Notes on a nanobody and its target, a DUF6471 domain-containing protein from Thiomonas

The target is a DUF6471 domain-containing protein from the bacterium Thiomonas, and the chain used here may be one domain of a longer protein. DUF stands for "domain of unknown function". The binder is a nanobody, a single antibody domain that reaches its target mainly through three loops, CDR1, CDR2 and CDR3. Every structure and every outcome in these notes is computed, not measured. Residues are numbered straight along each chain as shown.

Target sequence: MLRNERNPGSADGRQAIDWEREARRIIKSLMVRHDCSAKRLSLLLELQGIEIESRALSNRINRGTFSFAFFLQIARCLNVDKVDVRAISRQ

Starting binder sequence: QVQLQESGGGLVQAGGSLRLSCAASGNTSAIEDAGWYRQAPGKEREFVAAILGSGLTQYADSVKGRFTISRDNAKNTVYLQMNSLKPEDTAVYYCASLSRKYWGQGTQVTVSS

Predicted complex (target, then binder):
């Protein structure tokens, strides 16, 4: 009786990619690169018409479950033209 | 108002240029995170440009590519270079301290067609 192969990552005990952590890492790295605290980012978002308090903003970023639209708003505030997602696959 | 003083406004033909200045007296941290807003008659005050302590800049879409914000820390002054001016840029322009959430009295910019 032949068995279907399973995803090796789940079968050998290795962790699957934590996509929420990777999303958080991307935004956090952009903020560090631009010397932009949650307080400054909240201010930039407010200038663009998006009201969010700095603690609430930090919490949303840390959860890593933010929408892609929310990511685009942040990227615009930080003048980000592109994000290199190959870094995620390289580990 | 006493802490931020705008200057450089005036009347200019469409397509022309102006450079606005915002001098902060005393406290150099007043312009660490600074910006420009404008208000046309009958309209709400709107964001124009910002410069943060890191040097990160932001612009409203309506002015991007035409306006440049800069800062001279030695002179405690923020500038707004306005090129390719259009009649719709006519407004009172306000310098703002973003970290302290106040702005000056404003300077009038009038762009004639």
């Amino acid at each position: 009786m032949l068995r279907n192969e399973r995803n090796p990552g789940s079968a050998d005990g290795r962790q699957a990619i934590d996509w929420e952590r990777e999303a958080r890492r991307i935004i956090k790295s952009l903020m560090v690169r631009h010397d932009c605290s949650a307080k400054r980012l909240s201010l930039l978002l407010e200038l663009q018409g998006i009201e969010i308090e700095s603690r609430a903003l930090s919490n949303r970023i840390n959860r890593g479950t933010f929408s892609f639209a929310f990511f685009l708003q942040i990227a615009r505030c930080l003048n980000v033209d592109k994000v290199d997602v190959r870094a995620i696959s390289r580990q | 108002q006493v802490q931020l003083q705008e200057s450089g406004g005036g009347l200019v033909q469409a397509g022309g240029s102006l450079r606005l200045s915002c001098a902060a007296s005393g406290n150099t941290s007043a312009i660490e995170d600074a910006g420009w807003y404008r208000q046309a008659p009958g309209k709400e005050r709107e964001f124009v440009a910002a410069i943060l302590g890191s040097g990160l800049t932001q612009y409203a879409d309506s002015v991007k590519g035409r306006f440049t914000i800069s800062r001279d820390n030695a002179k405690n002054t923020v500038y707004l270079q306005m090129n390719s001016l259009k009649p719709e840029d006519t407004a009172v322009y306000y310098c703002a301290s973003l970290s302290r959430k106040y702005w000056g009295q404003g300077t009038q910019v009038t762009v004639s067609s």

The site on the target is mostly helical. Its helices offer the leucines L43, L44 and L47, the positive residues R40 and R76, and also H34, C77 and L78. N79 sits in a loop beside them. The surface is therefore a greasy patch with positive charge at its edges.

The starting binder covers this patch with all three loops and some framework. In CDR1, binder residues E32 and D33 both form salt bridges with target R40. In CDR2, L52 rests on target L44, L56 on L78 and N79, and the side chains of S54 and Q58 hydrogen-bond to the target's backbone. The backbone of T57 hydrogen-bonds to target N79. In CDR3, L98 meets target L43. From the framework, Y37 and F47 lie against target L47, and D61 pairs with target R76. Binder K64 also sits near R76, a like-charged neighbor.

In each round, one or two mutations go into the best design so far, which we call the baseline. Try to guess each result before reading on.

Introducing E32D and R100S into the binder is predicted to leave its affinity for the target unchanged. The baseline stays as it was. Position 32 is in CDR1, where E32 holds a salt bridge with target R40. D32 has the same charge on a shorter side chain, and it keeps no steady contact, perhaps because it no longer reaches. Position 100 is in CDR3, and neither R100 nor S100 makes a lasting contact. The neighboring D33 still offers R40 a negative partner, which may be why the loss costs so little.

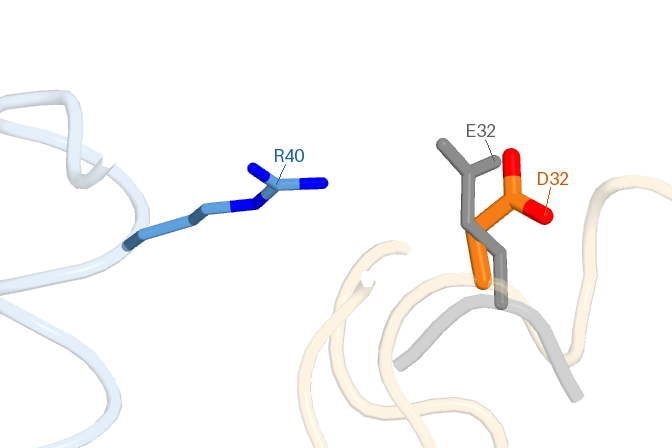
Close-up of E32D beside target residue R40, with the old side chain in gray, the new one in orange and the target in blue. Only one of the repeated predictions is pictured each time, with dashes for its possible hydrogen bonds; the description keeps to bonds found in a majority of the models.

Here D33S and L52F together are predicted to lower binding, so the baseline stays. D33, in CDR1, lies against target R40 and forms a salt bridge with it. L52, in CDR2, rests on target L44. With both changed, the model no longer settles on one way of docking, so there are no new contacts to read. Serine gives up the negative charge that faces R40, and phenylalanine puts a bulkier ring near L44. Either could plausibly hurt, and this round cannot tell them apart.

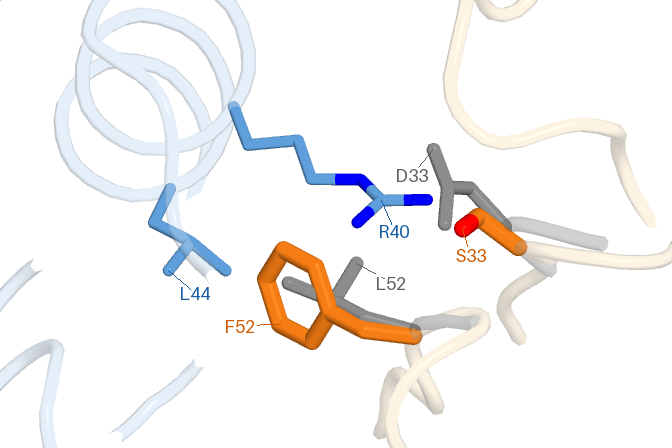
Close-up of L52F and D33S laid onto the earlier design's pose, with target residues R40 and L44.

Logged: Q58E and Y59L. Predicted affinity for the target: worsened. The baseline is kept. Q58, in CDR2, is a busy residue. Its side chain hydrogen-bonds to the backbone of target R76 and C77 and to N79, and it also lies against C77. Its neighbor Y59 has no steady contact. The pair leaves the docking unsettled. Glutamate is close to glutamine in size, so its main novelty is a negative charge, which may sit poorly among these partners. Y59L changes at the same time, however, and may share the blame.

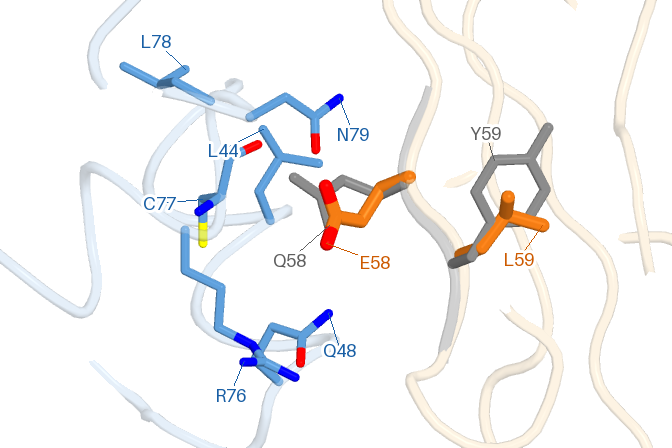
Close-up of Q58E and Y59L laid onto the earlier design's pose, with target residues L44, Q48, R76, C77, L78 and N79.

In the presence of D33S and S54E, predicted binding to the target appears diminished, and the baseline does not move. D33 again loses its charge opposite target R40. S54, in CDR2, uses its side chain to hydrogen-bond to the backbone of target H34, and glutamate replaces it with something longer and negative. The model finds no dependable placement for this variant. Since D33S is present here too, the round says little about S54E alone.

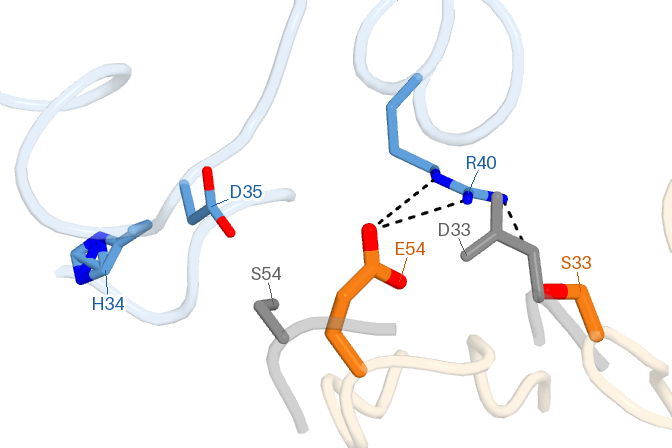
Close-up of S54E and D33S, with target residues H34, D35 and R40.

Our calculations indicate that D33R and T57H disfavor complex formation with the target. Neither is carried forward. At position 33 the charge is now reversed, so a positive binder side chain faces the positive target R40, and repulsion is a reasonable suspicion. T57, in CDR2, contributes a hydrogen bond from its backbone to target N79, and histidine puts a larger side chain on that stretch. The predicted docking is again unsettled, and the two effects cannot be separated.

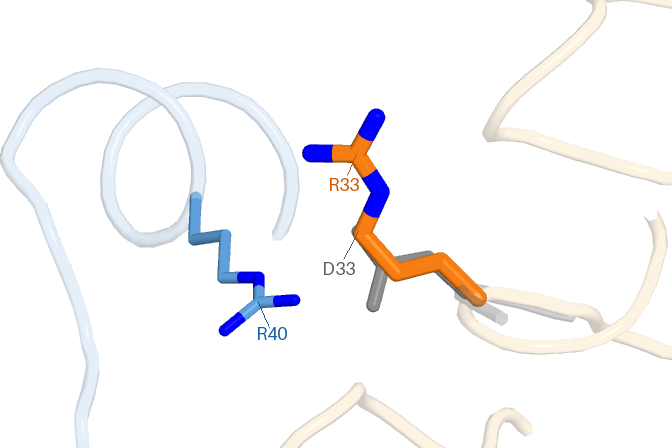
Close-up of D33R laid onto the earlier design's pose, with target residue R40.

Introducing D33V into the binder is predicted to leave its affinity for the target about the same, and the baseline still stands. This time position 33 changes alone. The salt bridge to target R40 goes, but V33 still lies against R40, and the docking holds. A hydrogen bond from Q58 to the backbone of target R76 is also lost. E32 remains in the baseline as a second negative partner for R40, which may be why the loss of charge at 33 is tolerated here.

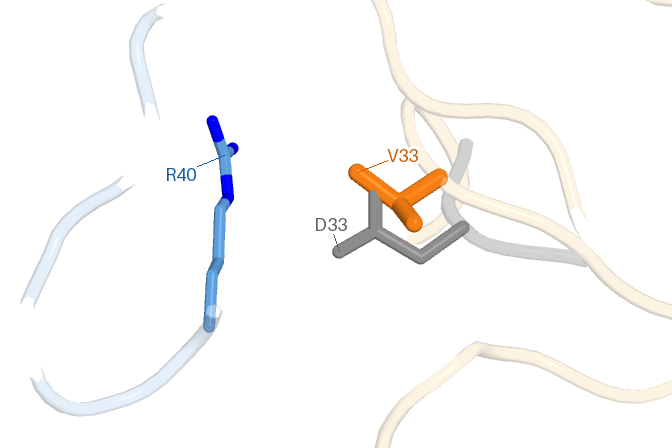
Close-up of D33V beside target residue R40.

Here S54R and Q58N together are predicted to raise binding, and both mutations enter the baseline. In CDR2, S54 had hydrogen-bonded to the backbone of target H34. The longer R54 reaches the backbone of target R33 instead and lies against D35, an oppositely charged neighbor that may welcome it. N58 gives up the several contacts of Q58 and rests on target L44. Y37 in the framework loses its contact with target L47. The gain belongs to the pair, because neither mutation is tested alone.

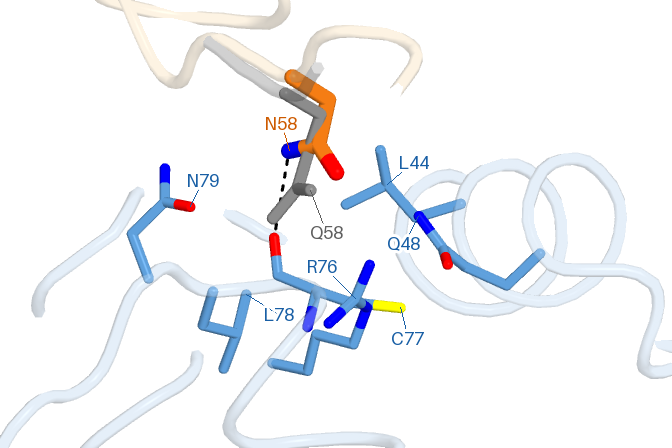
Close-up of Q58N, with target residues L44, Q48, R76, C77, L78 and N79.

Logged: N58E. Predicted affinity for the target: worsened. N58 stays in the baseline. In CDR2, N58 rests on target L44, and with glutamate in its place the model loses its settled docking. As only one residue changes, the effect can be assigned to it. A likely reason is that a full negative charge is a poor companion for a leucine, whereas asparagine is polar but neutral. The earlier pair containing Q58E points the same way.

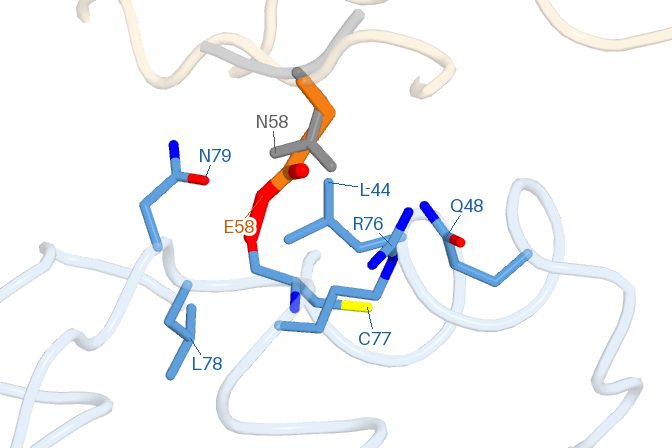
Close-up of N58E, with target residues L44, Q48, R76, C77, L78 and N79.

In the presence of L98F, predicted binding to the target appears enhanced, and F98 joins R54 and N58 in the baseline. Position 98 is in CDR3, where leucine already lies against target L43. Phenylalanine keeps that contact, and its larger aromatic surface probably suits this greasy patch. Other contacts firm up as well. Y37 regains target L47, R54 forms a salt bridge with target D35, and the backbone of Y59 hydrogen-bonds to target Q48. This is a single change, so the predicted gain is its own.

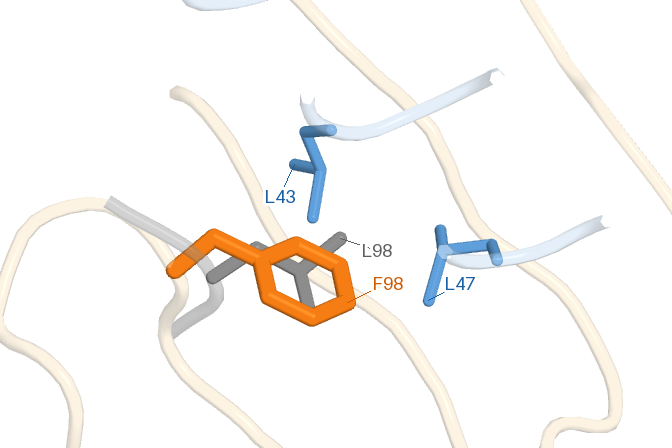
Close-up of L98F, with target residues L43 and L47.

Our calculations indicate that D33N and L56V strongly disfavor complex formation with the target. The baseline is unchanged. D33 still lies against target R40 and pairs with it, while L56, in CDR2, now touches target C36, L44 and L78. Asparagine is about the size of aspartate but lacks its charge, and valine is smaller than leucine. The docking becomes unsettled. D33V was tolerated in an earlier baseline, so the missing charge may not be the whole story, and the smaller residue at 56 could matter too.

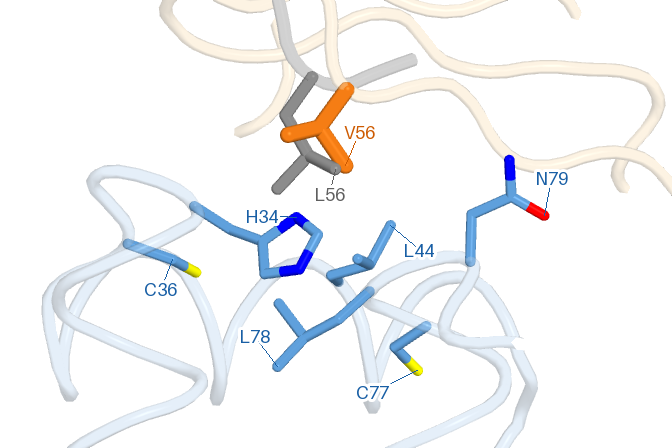
Close-up of L56V, with target residues H34, C36, L44, C77, L78 and N79.

Introducing D33N and L56I into the binder is predicted to decrease its affinity for the target by a large margin, and the baseline is retained. The positions are the same as in the previous round, but residue 56 is now isoleucine, which has as many carbons as leucine in a different shape. Again the model finds no reliable docking. Restoring the bulk at 56 does not rescue the pair, so shape at 56, lost charge at 33, or both may be responsible.

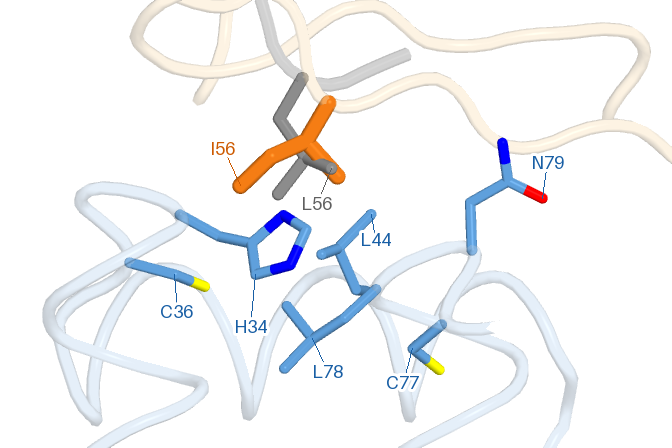
Close-up of L56I, with target residues H34, C36, L44, C77, L78 and N79.

Here L52D is predicted to lower binding severely, and L52 remains in the baseline. This CDR2 leucine lies against target R40, L43 and L44. Aspartate might be expected to enjoy R40, yet the docking falls apart in the model. The likelier influence is the pair of leucines, since a small charged group makes a poor substitute for a greasy side chain there. No other residue changes, so the loss is attributable to position 52.

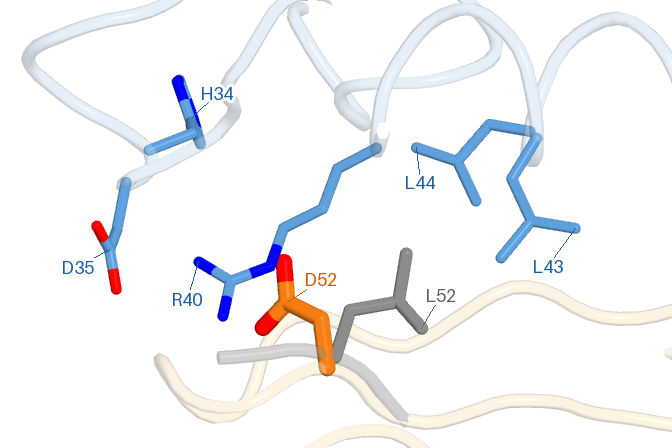
Close-up of L52D laid onto the earlier design's pose, with target residues H34, D35, R40, L43 and L44.

Logged: T28S. Predicted affinity for the target: maintained. The baseline keeps T28. This residue is in CDR1 but has no steady contact with the target, and the serine has none either. The two side chains are both small and polar, differing by one methyl group. A mild change away from the interface would be expected to do little, and that is what the model shows.

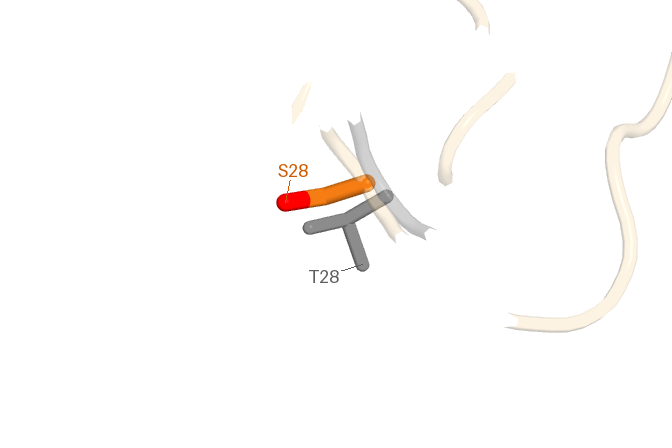
Close-up of T28S, with no target residue close enough to be drawn.

In the presence of E32Q and L52I, predicted binding to the target appears enhanced, and both mutations enter the baseline. Q32, in CDR1, drops the salt bridge that E32 made with target R40. I52, in CDR2, stays on R40 and L44 but leaves L43. Elsewhere L56 gains target H34 and N79, and F98 gains R40. There are losses too: the salt bridge from R54 to target D35, and the hydrogen bonds from N58 and from the backbone of Y59 to target Q48. The contacts are rearranged rather than simply increased, and the benefit cannot be assigned to either mutation.

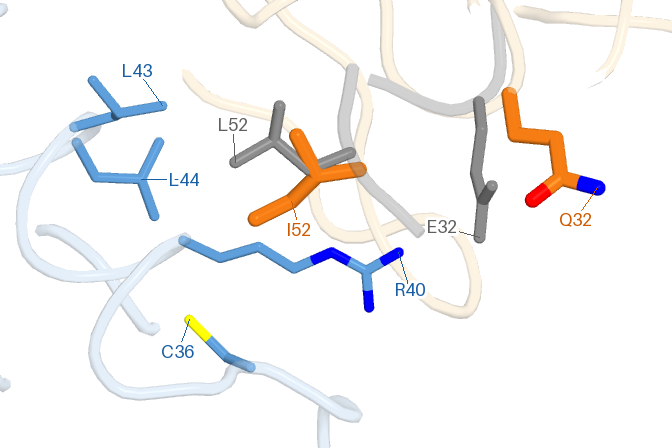
Close-up of L52I and E32Q, with target residues C36, R40, L43 and L44.

Our calculations indicate that G53Q strongly disfavors complex formation with the target, and G53 is kept. Glycine, in CDR2, only grazes target H34, D35 and R40. Glutamine presses against all three, so the predicted contact grows while the predicted binding falls. Crowding is a fair guess, because glycine has no side chain and glutamine has a long one. Touching more of the target is not the same as fitting it well.

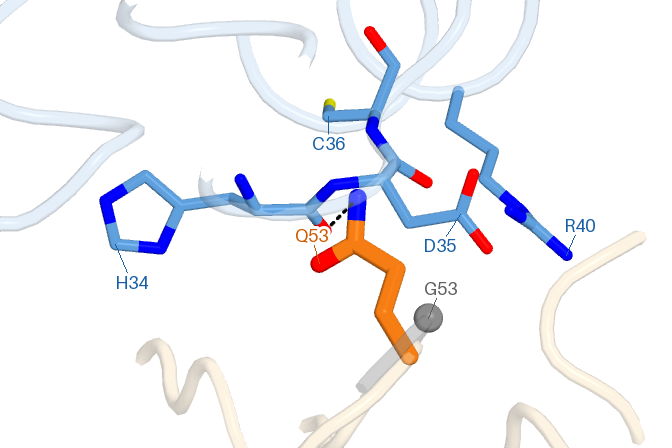
Close-up of G53Q, with target residues H34, D35, C36 and R40.

Introducing S99K into the binder is predicted to leave its affinity for the target essentially unchanged, and S99 remains. Position 99 is in CDR3, where both serine and lysine make only a light touch on target L43. I52 picks up a contact with target C36, without a visible benefit. A side chain with so little contact before and after probably has little say in the result.

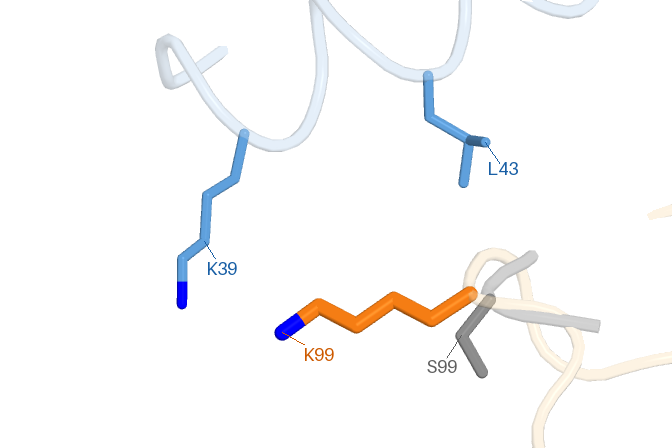
Close-up of S99K, with target residues K39 and L43.

Here I52V is predicted to raise binding, and V52 goes into the baseline. At this CDR2 position isoleucine lies against target R40 and L44, while valine, one carbon smaller, only skims H34, R40 and L44. The local contacts therefore do not explain the gain. The changes elsewhere are more suggestive. R54 forms a backbone-to-backbone hydrogen bond with target H34 and lies against it, and the backbone of Y59 again hydrogen-bonds to target Q48. Perhaps the smaller residue lets its neighbors settle closer.

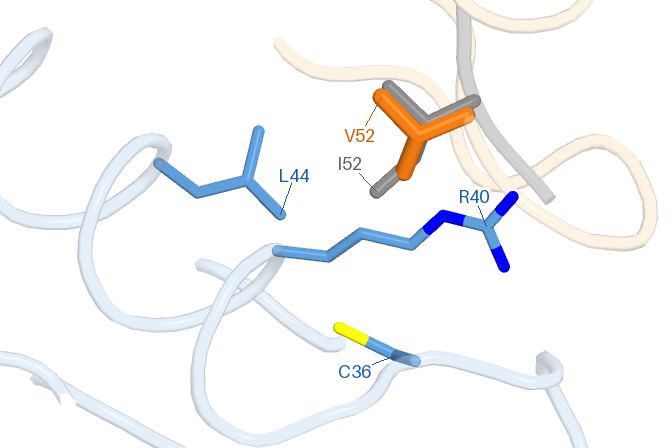
Close-up of I52V, with target residues C36, R40 and L44.

Logged: N58S. Predicted affinity for the target: worsened. N58 is kept. In the current baseline this CDR2 asparagine lies against target L44 and C77, and its side chain hydrogen-bonds to the backbone of C77. Serine gives these up for a hydrogen bond to target Q48. Serine is also polar and neutral, so its smaller size is the likelier problem, leaving too little side chain to cover L44 and C77.

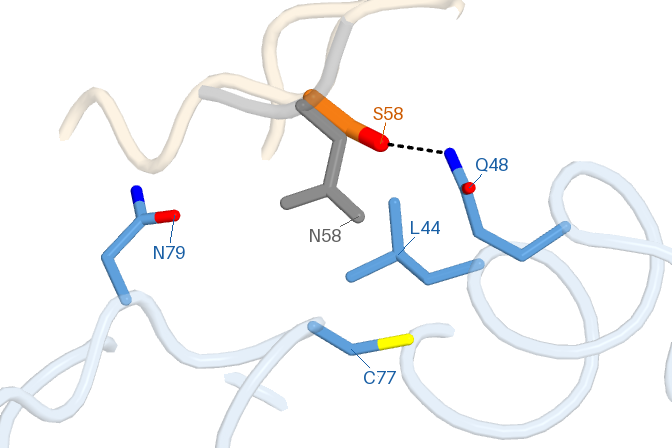
Close-up of N58S, with target residues L44, Q48, C77 and N79.

In the presence of D33I, predicted binding to the target appears greatly diminished, and D33 stays. This CDR1 aspartate forms a salt bridge with target R40, whereas isoleucine makes no steady contact, and F98 loses target L44 as well. Compare D33V, which the model tolerated while E32 was still present. With Q32 in the baseline, D33 is the only CDR1 acid left facing R40, which may be why losing it now costs so much.

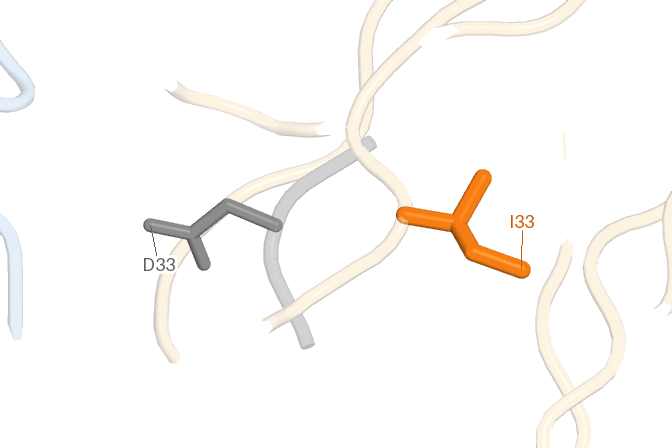
Close-up of D33I with the old binder laid onto the new pose, and no target residue close enough to be drawn.

That was the last round, so the baseline with V52 is the best design overall. It carries E32Q, L52V, S54R, Q58N and L98F, and it is predicted to bind far better than the starting binder. The model is confident of its interface, though whether it binds in reality is unknown.

Final binder sequence: QVQLQESGGGLVQAGGSLRLSCAASGNTSAIQDAGWYRQAPGKEREFVAAIVGRGLTNYADSVKGRFTISRDNAKNTVYLQMNSLKPEDTAVYYCASFSRKYWGQGTQVTVSS

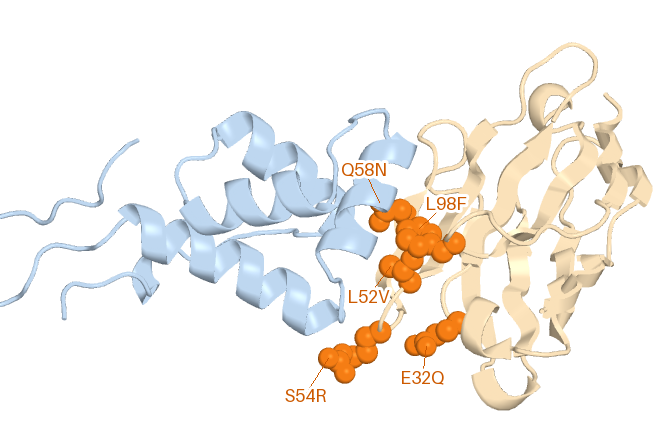
The whole final complex, with the target in pale blue, the binder in pale orange and the side chains that differ from the start as orange spheres.

What does this target want from a binder? At position 33, the predictions favor a negative side chain facing target R40. Aspartate is the safest choice, most clearly once position 32 is neutral. Serine, arginine and asparagine at 33 all fare worse, though always alongside a second mutation. Valine held level only while E32 was present.

The greasy center, target L43 and L44, favors hydrophobic side chains of suitable size. At 98, phenylalanine is predicted to beat leucine. At 52, valine beats isoleucine, and aspartate is badly tolerated. Phenylalanine at 52 was seen only with D33S, so its own effect stays open. Leucine at 56 spans target H34, C36, L78 and N79, and is best kept: valine and isoleucine both did very poorly, but each came with D33N.

At 58 the predictions favor asparagine, neutral and large enough to cover target L44 and C77. Glutamate and serine both fall short. At 54, arginine reaches the backbone of target R33 and H34 and lies beside D35, although it arrived together with Q58N. At 53, keep glycine, since the larger glutamine is predicted to cost a great deal.

Some contacts were never tested by a mutation, including Y37 and F47 on target L47, and D61 with target R76. They look worth keeping. K64 near R76 is a like-charge pairing that also remains untested. Positions 28 and 99 appear forgiving. R100S was neutral early on, alongside E32D, but in the final design R100 forms a salt bridge with target E46, so that early result may no longer hold.

In short, the predictions favor an acid for R40, well-sized greasy side chains for the leucines, and a neutral polar residue at 58. They warn against negative charge at 52 and 58, and against bulk at 53.